A methionine, flanked by leucines, isoleucines and charged side chains, lies at the centre of a helical site on the target, biogenesis of lysosome-related organelles complex 1 subunit CNL1 from Cyberlindnera. The binder designed against this site is a 121-residue nanobody. All structures described here, and every gain, loss or lack of change in binding, are computed rather than measured.

Target sequence: MPEFRFRTAQRPDIHPLELVVQSVVGDSLEVLSTHLQTVHESQVVLIARIKAIDEKVKRWQSQAEIDTDVKAMEERLSLVKKRLMVLLDRLDVIEARVKRQMVT

Starting nanobody: QVQLVESGGGLVQAGGSLRLSCAASGFTVSAYLMRWYRQAPGKEREWVAAIFPGSDDTYYADSVKGRFTISRDNAKNTVYLQMNSLKPEDTAVYYCNVLAAVAGEPAGFYWGQGTQVTVSA

Predicted complex (target, then binder):
Amino acid sequence: MPEFRFRTAQRPDIHPLELVVQSVVGDSLEVLSTHLQTVHESQVVLIARIKAIDEKVKRWQSQAEIDTDVKAMEERLSLVKKRLMVLLDRLDVIEARVKRQMVT
Amino acid sequence: QVQLVESGGGLVQAGGSLRLSCAASGFTVSAYLMRWYRQAPGKEREWVAAIFPGSDDTYYADSVKGRFTISRDNAKNTVYLQMNSLKPEDTAVYYCNVLAAVAGEPAGFYWGQGTQVTVSA
């Protein structure tokens, strides 16, 4: 009947180093979440800049004869876009992991 | 507020076709990178296709290249995924996605609820 006086199971004698580690891990996850928000904002800005460059390239092609420099620029933009797709996919995975840990 | 609503999923025989739609509100589809993802049961979400703002350049995962086409109708504020030559391996929930920063909303990925595609042998 009287089991109400015992709370000695796991927590009363936590080593001070464990408390420091738990605090550091919690702080690190919040810092990571803040950095993810900043990364999202920077990626939106990057995509907007890519859009502006694409629009300039299109106008350049329509008003001038196509030359080797314009084609090289288009190839580099295509490479940047492909790398961005890979990066955004990796960010999705990281964000899902962080949100799972923050909810729990 | 940013919302994405997928539709057009269903049951189809292998070799068949479907067109998925993603109706967007709270932002203009022509201004942002729009993507399709899919998630099969017991698997992680995988990227399928993307369309860039401005250039309308399109990119595809190797598993769907040549069979799927992403497109955009700016007048309807809608993104499409035309899926041809469907295989049982294409069975998944398909999600539309945008990376957006609009006033009053946090910057980040926004997802629709998904639409089920089932391809029978």

Residues are numbered sequentially along each chain, not by an antibody scheme. Each variant is made from and compared with the parent, the best design up to that point.

## Variant 1: D57Y

D57, in the binder's CDR2, forms a salt bridge with target K81. Replacing it with tyrosine decreases predicted affinity, and the starting design remains the parent. The variant cannot be placed reliably on the target, so its contacts are unknown. A plausible cause is the exchange of a short partner for the lysine's amino group for a bulky ring.

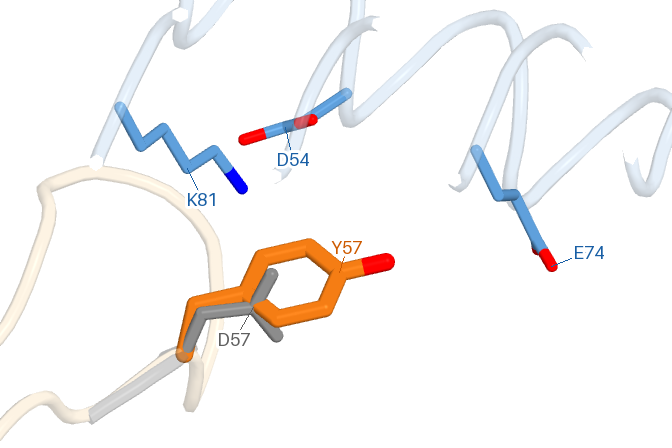
D57Y overlaid on the parent's pose, with the old side chain in gray, the new one in orange and target D54, E74 and K81 in blue. Only one of the repeated predictions is pictured each time, with dashes for its possible hydrogen bonds; only those that persist from model to model count as bonds in the text.

## Variant 2: P53R and G54Y

In CDR2, P53 rests against target I47 and K51, while the backbone of G54 hydrogen-bonds to target K58. Together, P53R and G54Y are predicted to impair binding and are not kept. No dependable model of the complex emerges. Two large side chains may crowd this turn, and the arginine may be repelled by target K51, but their effects cannot be separated here.

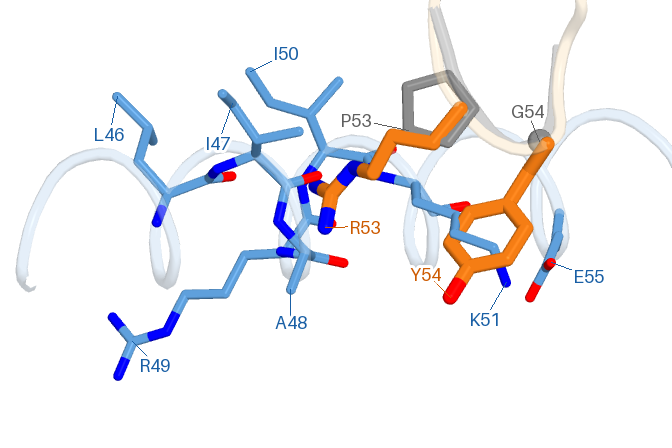
P53R and G54Y overlaid on the parent's pose, near target I47, I50, K51 and E55.

## Variant 3: D57I

Isoleucine replaces the binder aspartate that pairs with target K81. The variant is a poorer predicted binder, so D57 stays. Its position on the target is uncertain, but isoleucine can form neither a salt bridge nor a side-chain hydrogen bond, which suggests that a polar partner for the lysine matters.

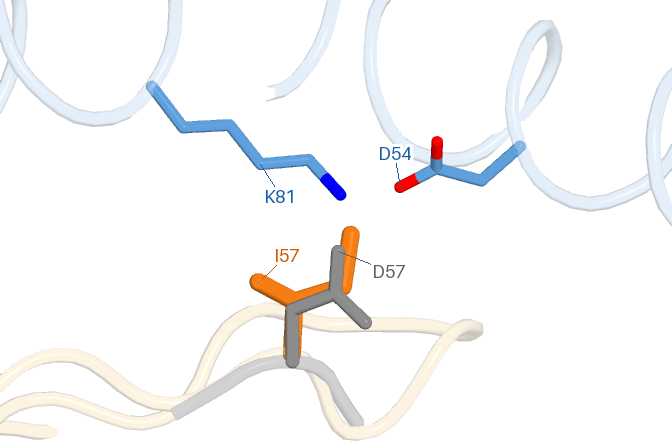
D57I overlaid on the parent's pose, beside target D54 and K81.

## Variant 4: S30G and P106Q

S30 in CDR1 only grazes target K51, and P106 in CDR3 has similarly faint contact with target Q37. The pair of mutations is predicted to be neutral, and the parent is unchanged. Both new residues remain marginal to the interface, which probably explains the tolerance. The backbone hydrogen bond from binder G54 to target K58 disappears at no evident cost.

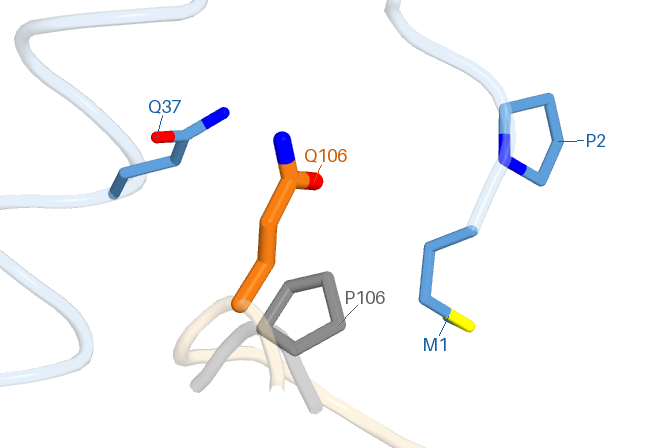
P106Q with target M1, P2 and Q37.

## Variant 5: S55N

S55 in CDR2 lies against target D54, hydrogen-bonds to it and to target K81, and bonds to target K58 through its backbone. With asparagine here, predicted affinity is about the same, and the mutation is not adopted. N55 keeps the packing against D54 and the bond to K81, which may be enough. The bond to D54 and the loop's backbone bonds to K58 are lost, while binder Y59 gains contact with target M85.

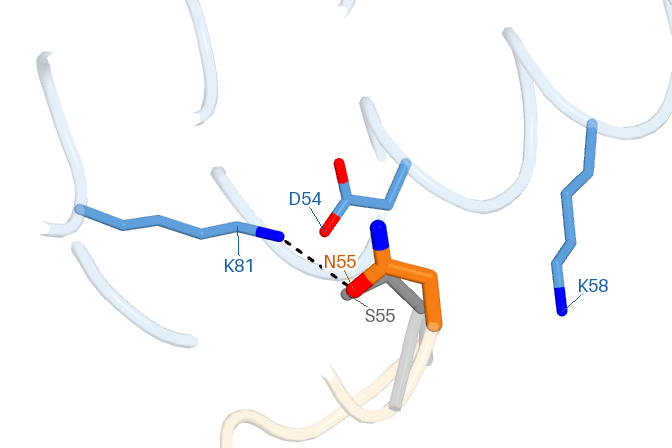
S55N with target D54, K58 and K81.

## Variant 6: F52W

F52 in CDR2 sits against target K81, L84 and the central methionine, M85. Predicted affinity increases with tryptophan, and F52W is carried forward. W52 retains K81 and M85 and reaches target I47 and I50, so the larger ring appears to span the two helical segments of the site more fully. Nearby packing shifts: binder L33, R35 and W47 lose contact with M85, Y59 gains it, and R35 meets target L88.

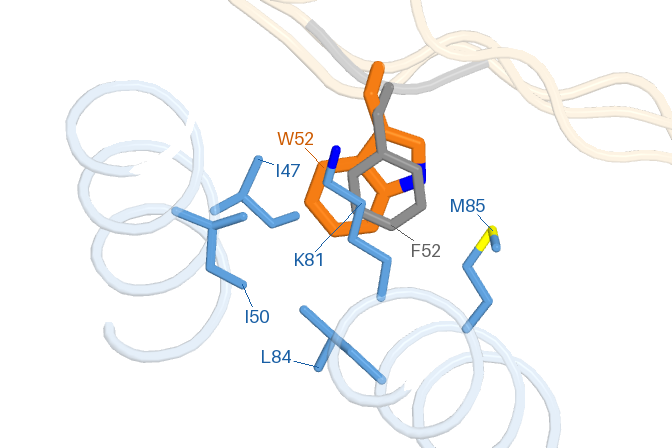
F52W among target I47, I50, K81, L84 and M85.

## Variant 7: F109Y

F109 in CDR3 contacts target H40, L88, L91 and D92. Adding a hydroxyl to its ring is predicted to be deleterious, and phenylalanine is retained. The modelled complex is too uncertain to show why. One possibility is that the hydroxyl is buried near the leucines without enough room or a suitable hydrogen-bond partner.

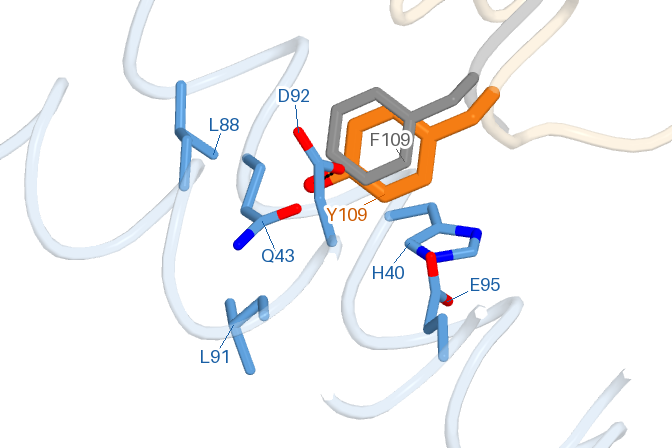
F109Y with target H40, L88, L91 and D92.

## Variant 8: G54Y

In the current parent, binder G54 only brushes target K51 and E55. Predicted binding is much weaker with tyrosine, so the glycine stays. No reliable contacts are available to explain the loss. The turn may need a backbone conformation that favors glycine, or may lack space for a ring, so sparse contacts need not mean that a position is free to vary.

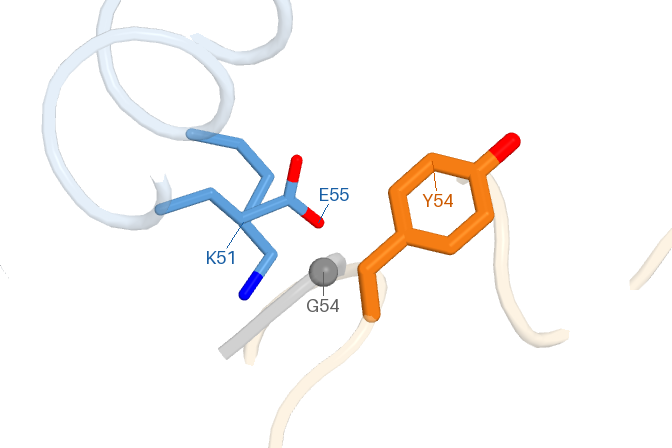
G54Y beside target K51 and E55.

## Variant 9: Y59D and F109E

Acids replace two binder aromatics: Y59 in CDR2, which covers target K81, K82 and M85, and F109, which lies against target H40, L88, L91 and D92. Predicted affinity decreases sharply, and neither mutation is kept. The variant has no well-defined placement. Lost ring packing is a likely cause, perhaps compounded by repulsion between E109 and target D92, though each mutation's share is unknown.

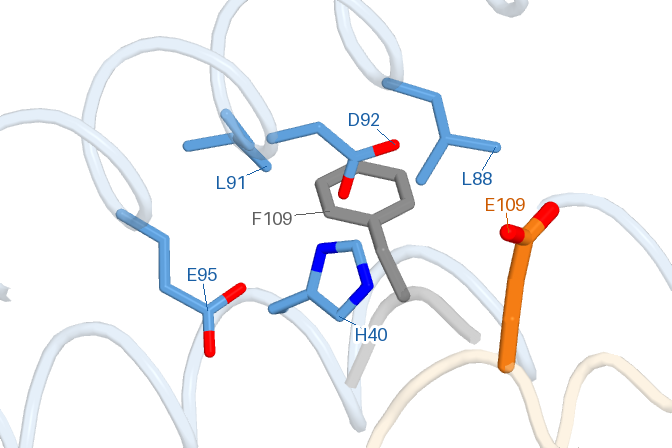
F109E with target H40, L88, L91, D92 and E95.

## Variant 10: L99Y

L99 in CDR3 touches target H40, Q43 and V44. L99Y is predicted to improve binding, and this variant becomes the parent. Tyrosine preserves those contacts, extends to target I47 and L88, and hydrogen-bonds to H40. It seems to suit a patch that offers both nonpolar surface and a polar partner. Binder L33 and A50 also gain contact with target M85, while binder R35 leaves L88.

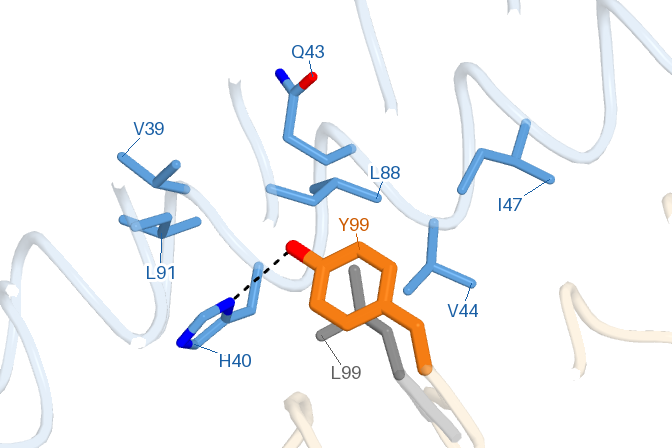
L99Y among target H40, Q43, V44, I47 and L88.

## Variant 11: Y99L and E105A

Binder Y99, bonded to target H40 and packed across both helical segments, reverts to leucine, while E105, a CDR3 residue without persistent target contact, becomes alanine. The result is a poorer predicted binder and is set aside. L99 loses the hydrogen bond and the reach to target I47 and L88, and binder A50 loses target M85. Since A105 also makes no lasting contact and the outcome mirrors variant 10, the reversion is the likelier cause.

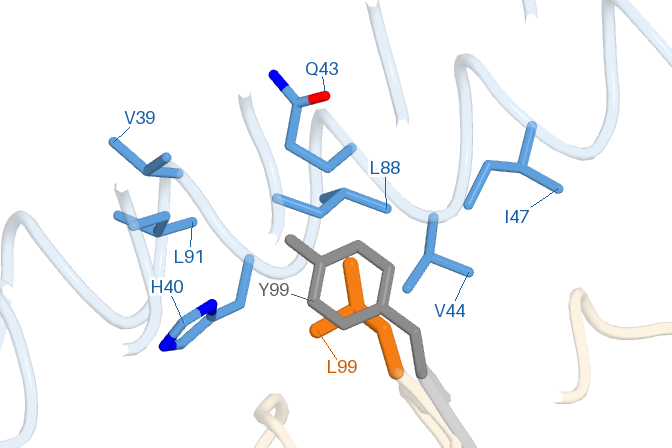
Y99L among target H40, Q43, V44, I47 and L88.

## Variant 12: Y59F and P106R

Binder Y59 now hydrogen-bonds to target S78 as well as covering K81, K82 and M85, and binder P106 scarcely reaches target Q37. The combination is predicted to be beneficial, and both mutations enter the parent. F59 keeps the ring contacts without the hydrogen bond, and R106 settles against Q37. The hydroxyl therefore seems dispensable and the arginine's length may add useful contact, but neither mutation is tested alone.

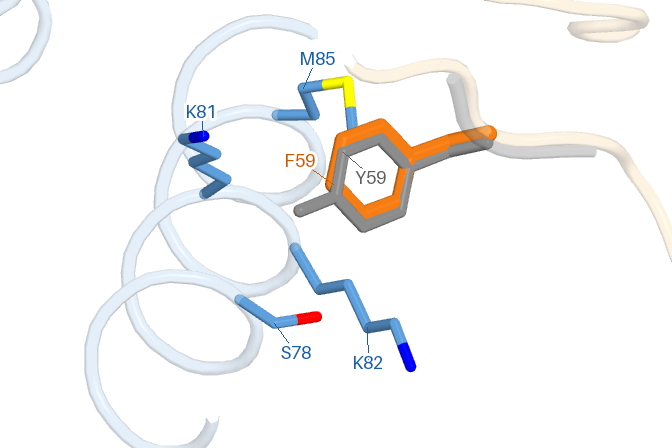
Y59F with target S78, K81, K82 and M85.

## Variant 13: D57T

In this parent, binder D57 forms salt bridges with target K58 and K81 but also lies near the like-charged target D54. Threonine leaves predicted binding essentially unchanged and is not adopted. T57 rests against K81 and hydrogen-bonds to it, a bond that the similarly branched isoleucine cannot make. This bond, together with relief of repulsion from D54, may offset the lost salt bridges.

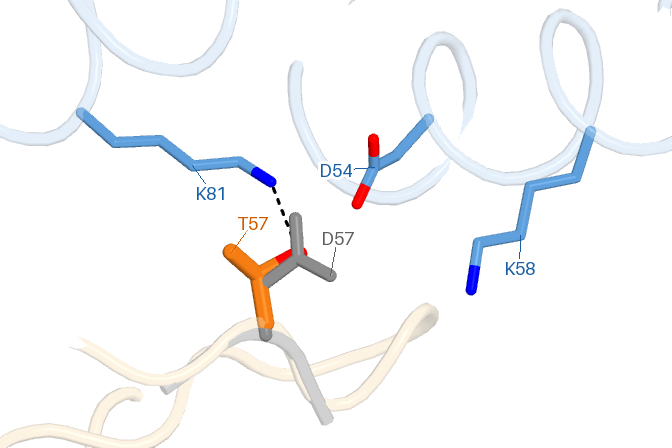
D57T with target D54, K58 and K81.

## Variant 14: R35S and E105S

Serines replace R35 in CDR1, here salt-bridged to target D89, and binder E105, which has no stable target partner. Predicted binding is stronger, and both mutations are carried forward. S35 only skims target M85 and S105 makes no consistent contact, so the serines' own contacts do not explain the gain.

Elsewhere, binder framework residue E44 gains contact with target V93 and a salt bridge to target R97, and binder W47 returns to M85. Binder Y32 loses target V44, and binder Y37 loses its packing and hydrogen bond with D89. The nanobody may be settling differently against the helices, although the shift cannot be assigned to either mutation.

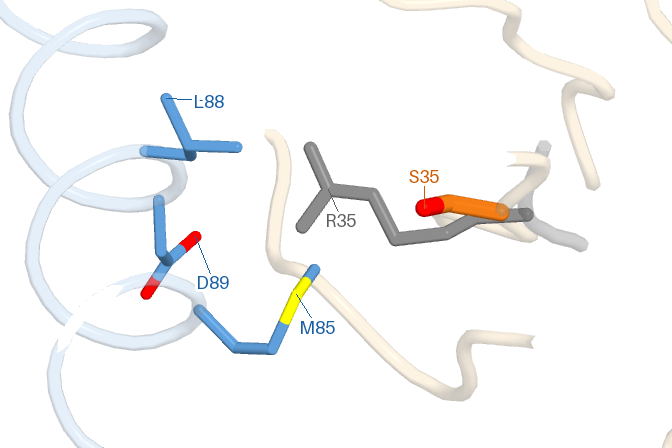
R35S with target M85, L88 and D89.

## Variant 15: A107N and G108S

A107 in CDR3 nestles against target H40, E41 and V44, with its backbone bonded to target Q37, and the neighboring G108 lightly touches H40. Enlarging both is predicted to impair binding severely, and the parent stands. N107 loses the alanine's contacts and merely grazes target K99. S108 meets H40, binder A101 meets V44 and the backbone of binder S55 bonds to target K58, but these do not compensate. This stretch probably needs small residues to lie close to the helix.

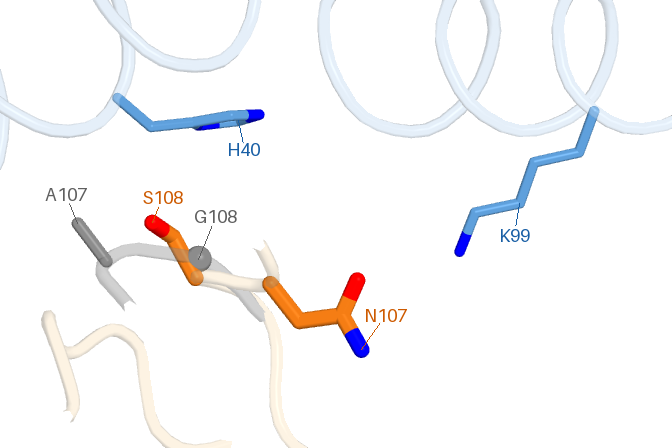
A107N and G108S near target H40 and K99, with the parent overlaid on the variant's pose.

## Variant 16: D57W

Tryptophan replaces binder D57, which remains paired with target K81. Predicted affinity decreases greatly, and the mutation is dropped. Although no trustworthy pose is obtained, the result fits the other single mutations here: compact, polar aspartate and threonine appear to suit the lysine, whereas bulky or hydrophobic residues do not.

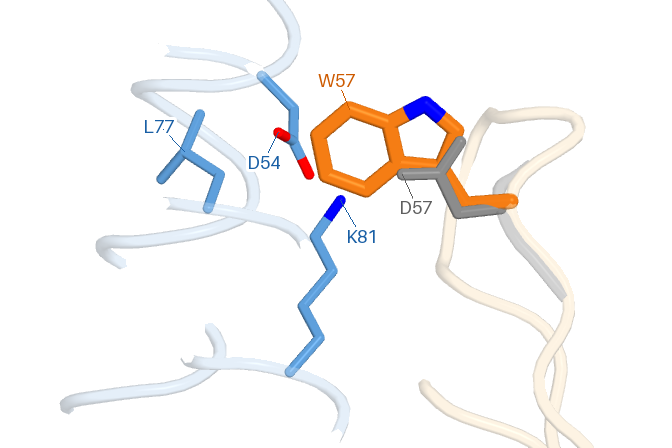
D57W overlaid on the parent's pose, near target D54, L77 and K81.

## Variant 17: S55A and Y99I

Binder S55 hydrogen-bonds to target D54 and K81, and binder Y99 bonds to target H40 while contacting Q43, V44, I47 and L88. The double mutation gives a far poorer predicted binder and is not retained. A55 still touches D54 but loses the hydrogen bonds, I99 makes only glancing contacts, and binder R106 loses a hydrogen bond to target Q37. Losses in both loops may contribute.

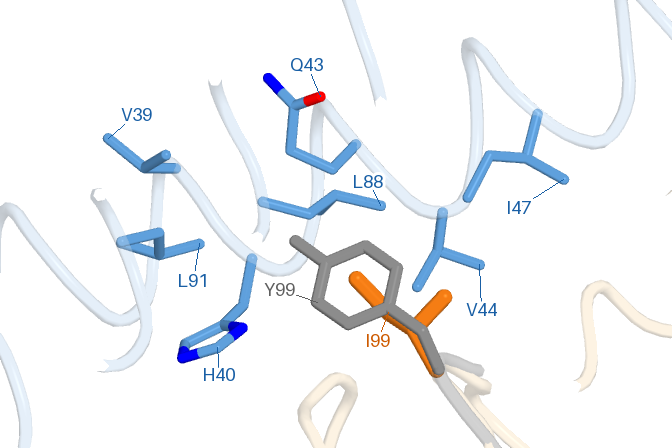
Y99I among target H40, Q43, V44, I47 and L88.

## Variant 18: W52V and D57S

Binder W52 spans target I47, I50, K81, L84 and M85, and binder D57 supplies the salt bridge to K81. Shrinking both is predicted to be strongly deleterious, leaving the parent in place. The resulting complex is poorly defined. Valine probably cannot fill the space occupied by tryptophan, but serine's contribution is not isolated.

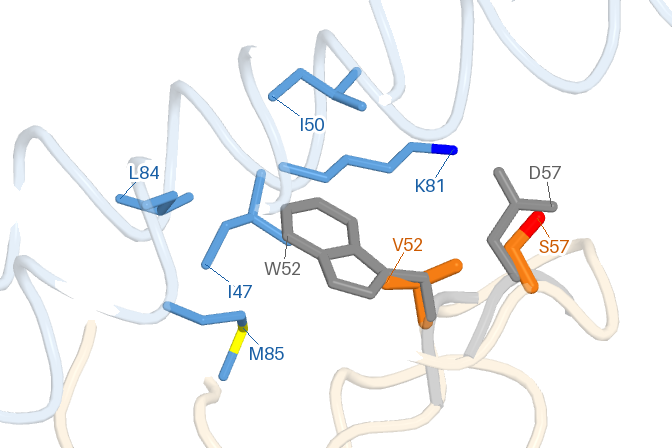
W52V and D57S overlaid on the parent's pose, with target I47, I50, K81, L84 and M85.

## Final design

Variant 14 is the best design overall, carrying R35S, F52W, Y59F, L99Y, E105S and P106R. Its predicted binding is far stronger than that of the starting nanobody, and its interface is modelled with confidence.

Final sequence: QVQLVESGGGLVQAGGSLRLSCAASGFTVSAYLMSWYRQAPGKEREWVAAIWPGSDDTFYADSVKGRFTISRDNAKNTVYLQMNSLKPEDTAVYYCNVYAAVAGSRAGFYWGQGTQVTVSA

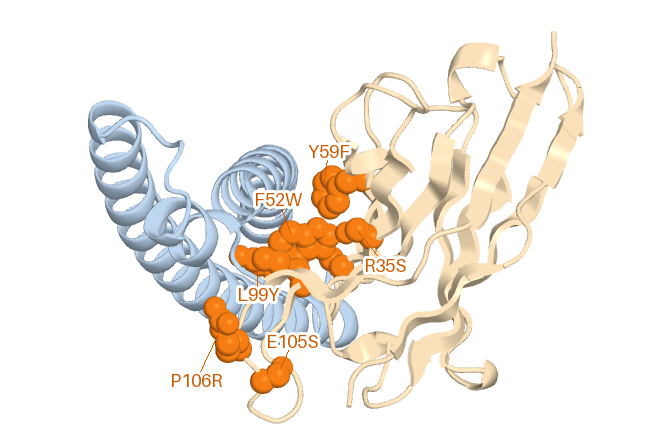
The final complex, with the target in pale blue, the binder in pale orange and side chains that differ from the start as orange spheres.

## What the predictions favor

The predictions favor aromatic side chains that bridge the target's helical segments. The clearest cases, each supported by a single mutation, are binder W52 over target I47, I50 and M85, and binder Y99, which reaches target I47 and L88 while bonding to H40. Phenylalanine is preferred at binder position 109, beside target L88 and L91, and suffices at 59, against target K81 and K82.

Around this core, compact polar residues able to bond to target K81 are favored: serine or asparagine at binder position 55, and aspartate or threonine at 57. In the final model, binder framework residues add complementary charges, E44 to target R97 and R100 and R45 to target D92. Y59F with P106R, and R35S with E105S, are supported only as pairs.

The predictions disfavor bulky or hydrophobic residues at binder position 57, tyrosine at 54 or 109, and an aliphatic residue in place of Y99. Paired mutations also argue against shrinking W52, replacing the rings at 59 and 109 with acids, and enlarging A107 and G108, where CDR3 runs close to the target.